# Mutating a nanobody against a Pedobacter response regulator

The target is a response regulator transcription factor from Pedobacter, possibly a single domain of it: MNKTIFLLEDDPDISDILAYVLDNSGYRVKATARVSDFCSDIEEQSPDLIILDIMLPDGNGIDVCSKIKHEKKWKNIPVIMMSAAYSAKDNICDQCGADGFISKPFDINQLLKRVEALAS

The starting binder is a 112-residue nanobody, numbered sequentially along its chain: EVQLVESGGGLVQAGGSLRLSCVASGITDDNDLMAWYRQPPGNERDWVATIFPRTTLYADSVKGRFTVSRDNAKNTLYLQMNSLEPEDTATYYCWDYERDIWGQGTLVTVSS

The site is mostly helical. One stretch of the target runs from acidic D13 and D16 through I17, Y20 and V21 to N24 and S25. Another comprises loop residues P105, F106 and D107, followed by helical I108, N109 and L112. The binder meets the first mainly with its CDR loops, and the second with framework Y37 and W47 and CDR3's W95.

All structures and binding outcomes here are computational estimates, and none has been measured. Mutations always refer to the binder, and each variant is made from the running best and compared with it.

## A59→I and Y97→R

The variant carrying A59→I and Y97→R is predicted to associate far less readily than the starting design. In CDR2, A59 only grazes the target's P105. In CDR3, Y97 rests against the target's V21, N24 and L112 and hydrogen-bonds to S25 and the V21 backbone. The variant has no reliable pose, but arginine's charge may be unwelcome in that partly hydrophobic spot.

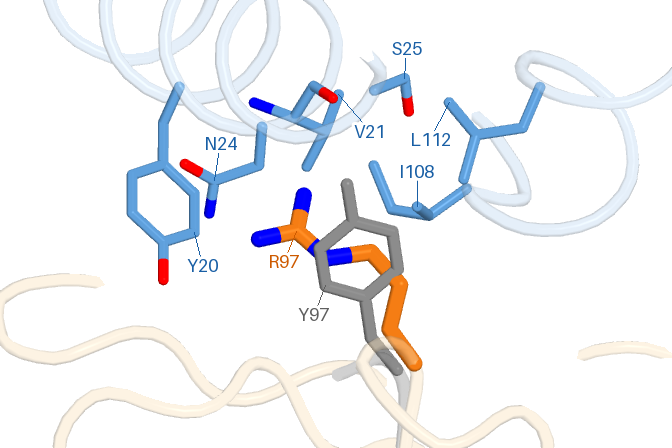
Y97→R laid onto the earlier pose near the target's V21, N24 and L112, with the old side chain gray, the new one orange and target residues blue. Only one of the repeated predictions is pictured each time, with dashes for its possible hydrogen bonds; only those that persist from model to model count as bonds in the text.

## L33→I and Y97→W

With L33→I and Y97→W, the predicted strength of binding shrinks sharply. L33, in CDR1, originally sits against the target's I17. Isoleucine branches closer to the backbone and tryptophan is bulkier than tyrosine, so either could spoil the fit. No dependable pose emerges to tell them apart.

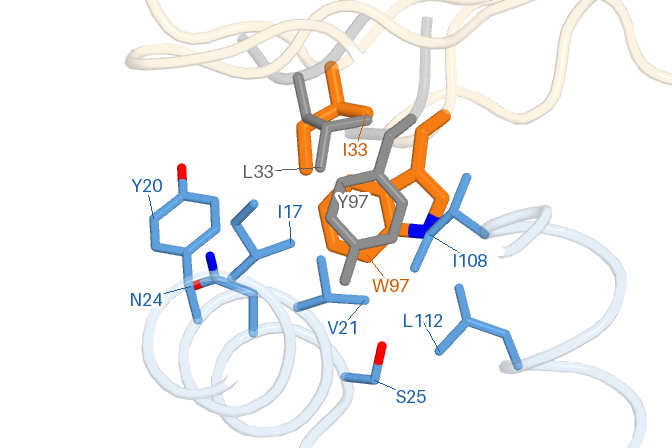
L33→I and Y97→W beside the target's I17, Y20, V21 and L112.

## L33→I and W95→D

If L33→I and W95→D are introduced, the target is expected to find the binder a much looser partner. W95 normally lies against the target's I108 and N109. Aspartate replaces its broad ring with a small charge, plausibly a poor match for I108. The pose is uncertain, however, and L33→I may share the blame.

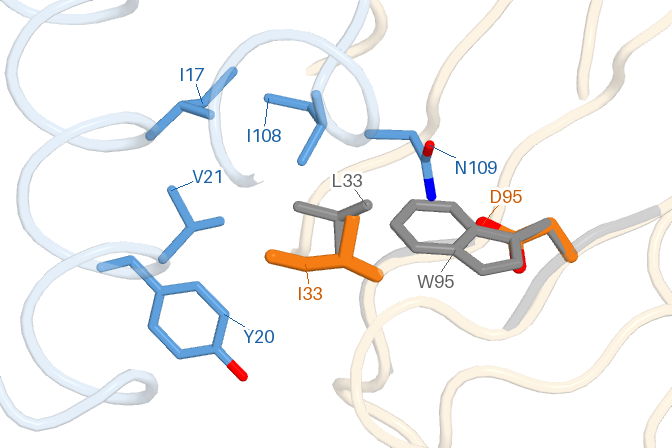
L33→I and W95→D laid onto the earlier pose near the target's I17, I108 and N109.

## F52→M and T55→R

The model suggests that F52→M and T55→R, both in CDR2, leave affinity lower than before. F52 lies across the target's I17 and Y20, while T55 meets D13. Arginine might seem to suit that aspartate, but no trustworthy pose supports a pairing, and losing the ring at 52 may be costly. The starting design remains the running best.

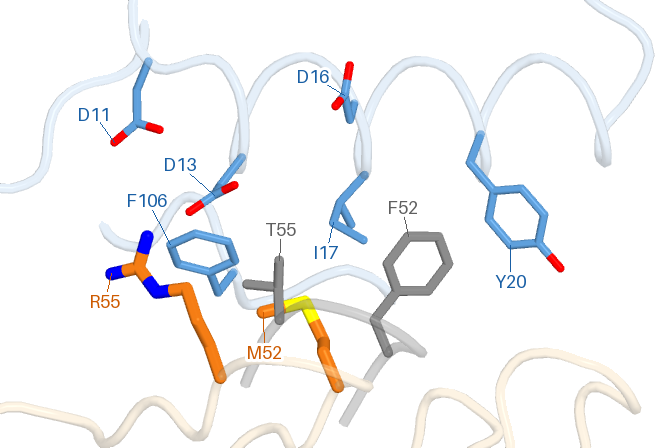
F52→M and T55→R near the target's D13, I17 and Y20.

## T55→I and Y97→F

Here T55→I and Y97→F raise predicted binding. I55 keeps threonine's contact with the target's D13 and also reaches I17. F97 gives up tyrosine's hydrogen bonds but retains V21, N24 and L112 and adds Y20, against which the binder's E98 now settles too. Added nonpolar contact seems to outweigh the lost bonds, though neither mutation is tested alone. Both enter the running best.

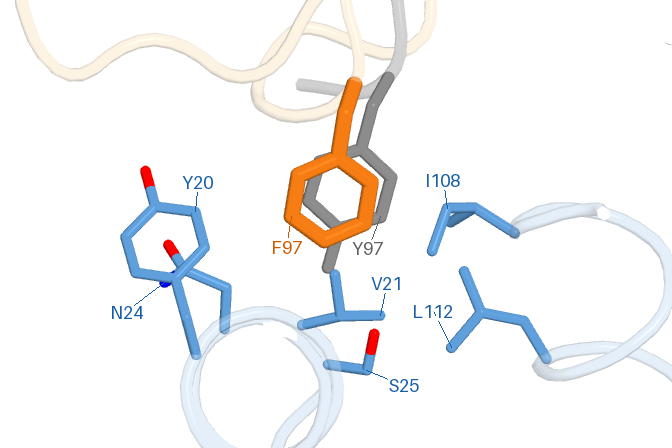
Y97→F among the target's Y20, V21, N24, S25 and L112.

## F52→W and L57→M

The variant with F52→W and L57→M, both in CDR2, is computed to associate far more readily. The larger ring of W52 still covers the target's I17 and Y20 and extends to D16. Flexible M57 trades leucine's contact with I17 for P105 and F106.

Elsewhere in the binder, the N31 backbone gains a hydrogen bond to the target's Y20, L33 reaches I108 and R54 lies against D16. The pair probably seats the binder more snugly across both stretches of the site, and both mutations are carried forward.

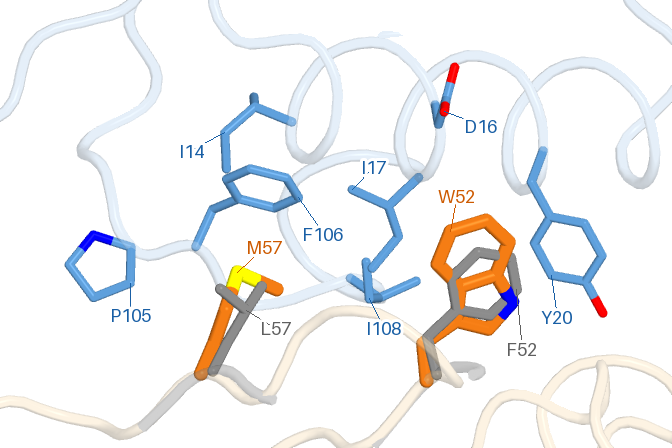
F52→W and L57→M with the target's D16, I17, Y20, P105 and F106.

## Y58→V and E98→L

For Y58→V with E98→L, the modelled strength of binding stays about the same. Position 58, in CDR2, only brushes the target's P105 with either residue. In CDR3, L98 exchanges glutamate's hydrogen bond and packing with Y20 for contact with N24, apparently at little cost. Neither is kept.

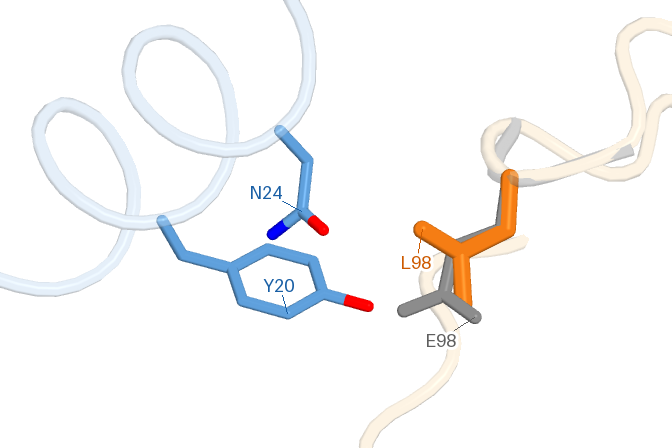
E98→L beside the target's Y20 and N24.

## P53→R and R54→H

With P53→R and R54→H in CDR2, the target is predicted to find the binder a tighter partner. Position 53 makes no lasting contact before or after. R54 forms salt bridges with the target's D13 and D16, whereas H54 hydrogen-bonds to D13. These contacts do not explain the gain, although replacing proline could let the loop relax. Both mutations join the running best.

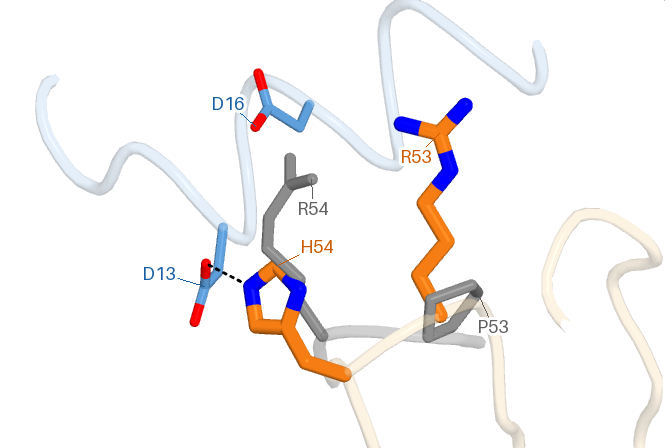
P53→R and R54→H near the target's D13 and D16.

## D32→V and E98→P

The model suggests that D32→V and E98→P leave affinity roughly where it was. In CDR1, D32 has no stable contact, and valine just skims the target's Y20. P98 loses the hydrogen bond to Y20 and only brushes Y20 and N24, again implying that this bond is dispensable. The running best is unchanged.

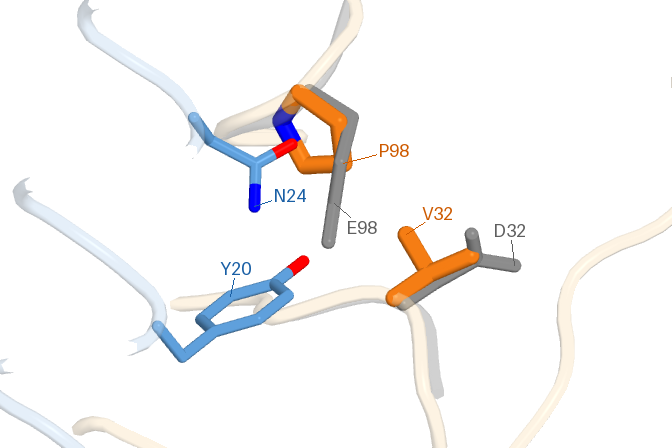
D32→V and E98→P near the target's Y20 and N24.

## T50→V and F97→L

Together, T50→V and F97→L lower predicted binding. In CDR2, V50 firms up threonine's faint contact with the target's I17. L97 keeps Y20, V21 and N24 but falls short of L112. The binder's D60 gains contact with P105, while M57 loses it and L33 leaves I108. A smaller side chain at 97 may loosen the fit, though V50 could also contribute. Both are dropped.

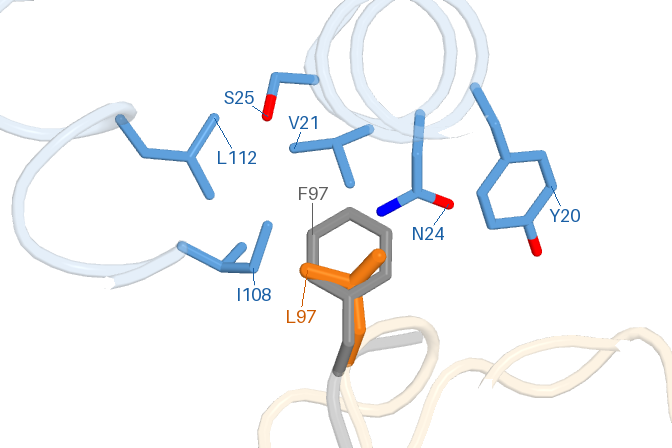
F97→L amid the target's Y20, V21, N24 and L112.

## I55→V and Y58→I

The variant bearing I55→V and Y58→I is expected to associate about as readily as the running best. The shorter V55 still meets the target's D13 but no longer reaches I17, so that contact seems to matter little by itself. Position 58 again only grazes P105. Neither is adopted.

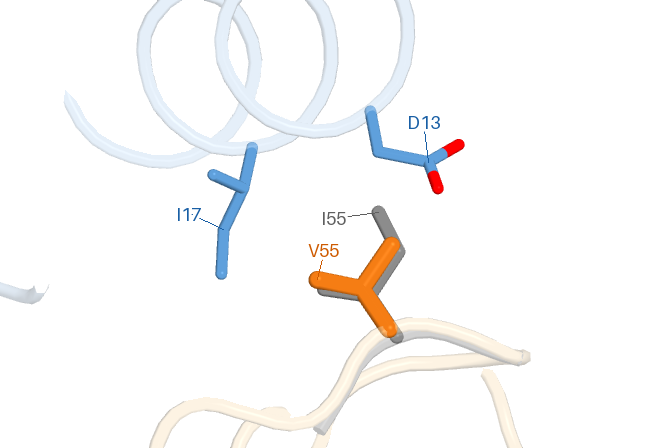
I55→V next to the target's D13 and I17.

## H54→I and I55→Y

For H54→I with I55→Y, the computed strength of binding declines. Isoleucine cannot replace histidine's hydrogen bond to the target's D13 and makes no lasting contact. Y55 touches D13 and I17, as I55 does. The lost bond is a likely cause, though tyrosine's bulk cannot be excluded. The pair is discarded.

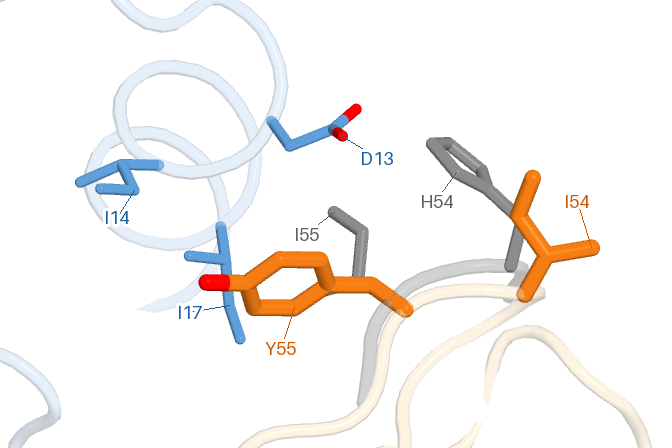
H54→I and I55→Y near the target's D13 and I17.

## W52→Y and F97→V

Given W52→Y and F97→V, the target is predicted to find the binder a far looser partner. Y52 holds the target's I17 and Y20 but loses D16. V97 abandons Y20, V21 and L112, merely skimming N24 and I108. The binder's E98 picks up N24, but Y37 loses a hydrogen bond to N109. Shrinking both side chains probably leaves too much surface uncovered, and neither is retained.

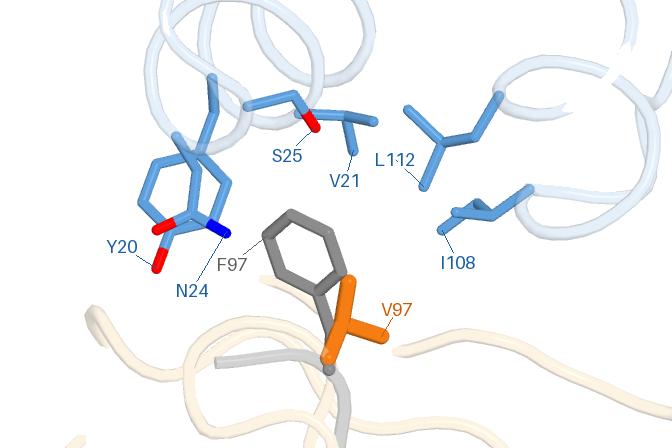
F97→V facing the target's Y20, V21, N24 and I108.

## W52→E and F97→M

The model suggests that W52→E and F97→M leave affinity far lower than before, with no reliable pose. Both rings that lie against the target's Y20 are gone. Glutamate may also be repelled by D16, and methionine lacks phenylalanine's flat face. The running best stands.

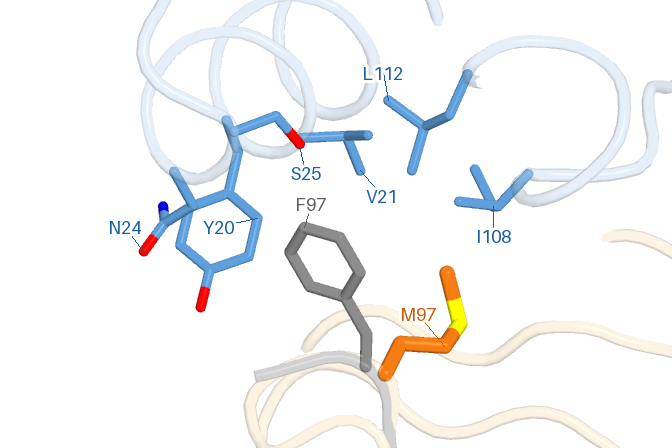
F97→M laid onto the earlier pose near the target's Y20, V21, N24 and L112.

## I55→V and F97→G

Here I55→V and F97→G greatly lower predicted binding. V55 again loses the target's I17, and G97, with no side chain, only brushes N24. The binder rearranges: L33 meets V21, M57 trades P105 for I108, the E98 backbone bonds to N24, and Y37 loses its bond to N109. Since I55→V is tolerated alongside Y58→I, the missing ring is the likelier cause. Neither goes forward.

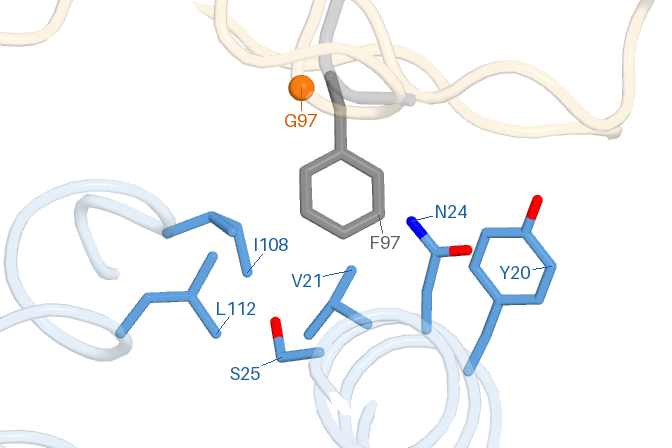
F97→G opposite the target's Y20, V21, N24 and L112.

## L33→R and F97→W

The variant with L33→R and F97→W is computed to associate far less readily, and its pose is uncertain. In the running best, L33 nestles against the target's I17, Y20 and I108, an awkward place for a charge. Tryptophan at 97 accompanies a large loss for the second time and may be too big, though position 33 changes on both occasions. Both are set aside.

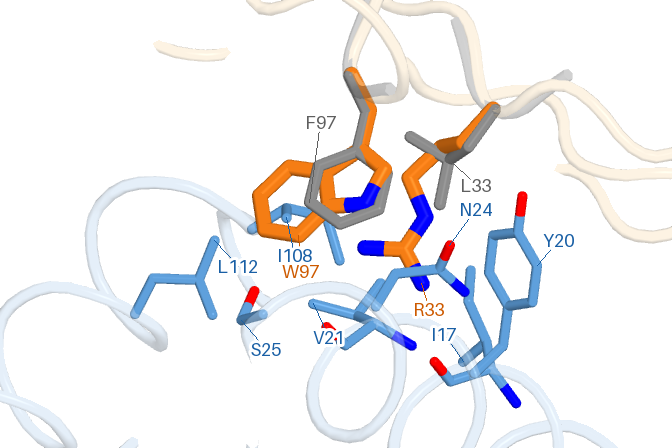
L33→R and F97→W laid onto the earlier pose near the target's I17, Y20, I108 and L112.

## N31→Y and E98→V

For N31→Y with E98→V, the predicted strength of binding holds roughly steady. The backbone of N31, in CDR1, and the side chain of E98 both hydrogen-bond to the target's Y20. Their replacements touch it only lightly, with V98 also brushing N24, so these bonds appear to add little. Neither mutation is kept.

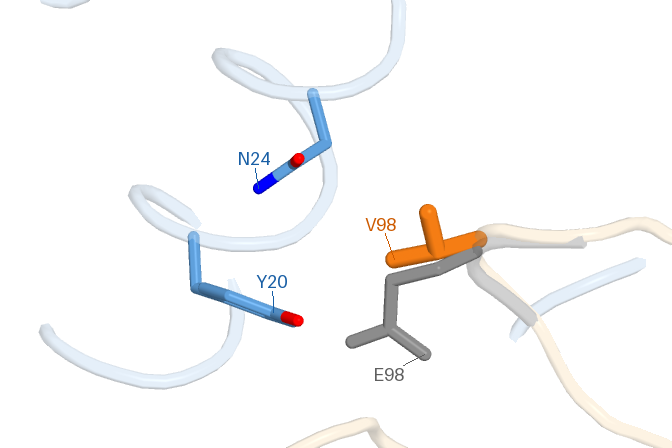
E98→V alongside the target's Y20 and N24.

## The final design

The best design overall carries F52→W, P53→R, R54→H, T55→I, L57→M and Y97→F. It has a confidently modelled interface and is predicted to bind far better than the start.

Its sequence is: EVQLVESGGGLVQAGGSLRLSCVASGITDDNDLMAWYRQPPGNERDWVATIWRHITMYADSVKGRFTVSRDNAKNTLYLQMNSLEPEDTATYYCWDFERDIWGQGTLVTVSS

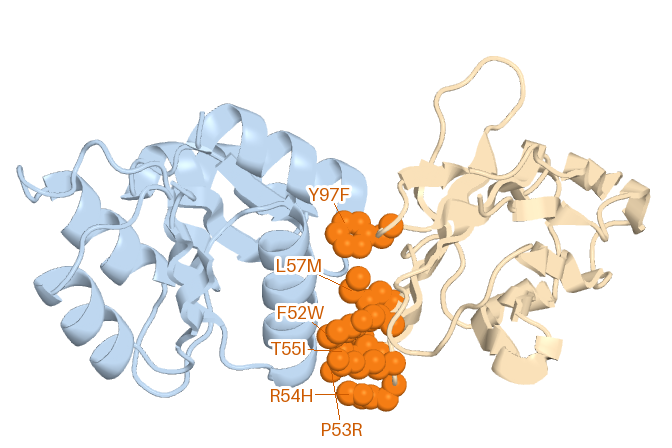
The whole final complex, with the target pale blue, the binder pale orange and side chains that differ from the start shown as orange spheres.

## What this target wants from a binder

The predictions favor well-fitted nonpolar side chains over the target's I17, Y20, V21, I108 and L112. On the binder, that means tryptophan at 52, phenylalanine at 97, and the original L33 and W95, with methionine at 57 reaching the target's P105 and F106. Because mutations come in pairs, these individual preferences are inferences.

Near the target's D13, the predictions favor a hydrogen-bonding residue such as histidine at binder position 54, beside isoleucine or valine at 55. Framework Y37 and W47 cover the target from P105 to N109, and D60 hydrogen-bonds to its Y86, though none of the three is varied. Binder positions 31, 32, 58 and 98 tolerate the substitutions tried.

The changes to avoid are charges at 33, 52, 95 or 97, smaller side chains at 52, and either tryptophan or a non-aromatic residue at 97. Across these variants, predicted binding depends more on covering the hydrophobic surface than on preserving every hydrogen bond or salt bridge.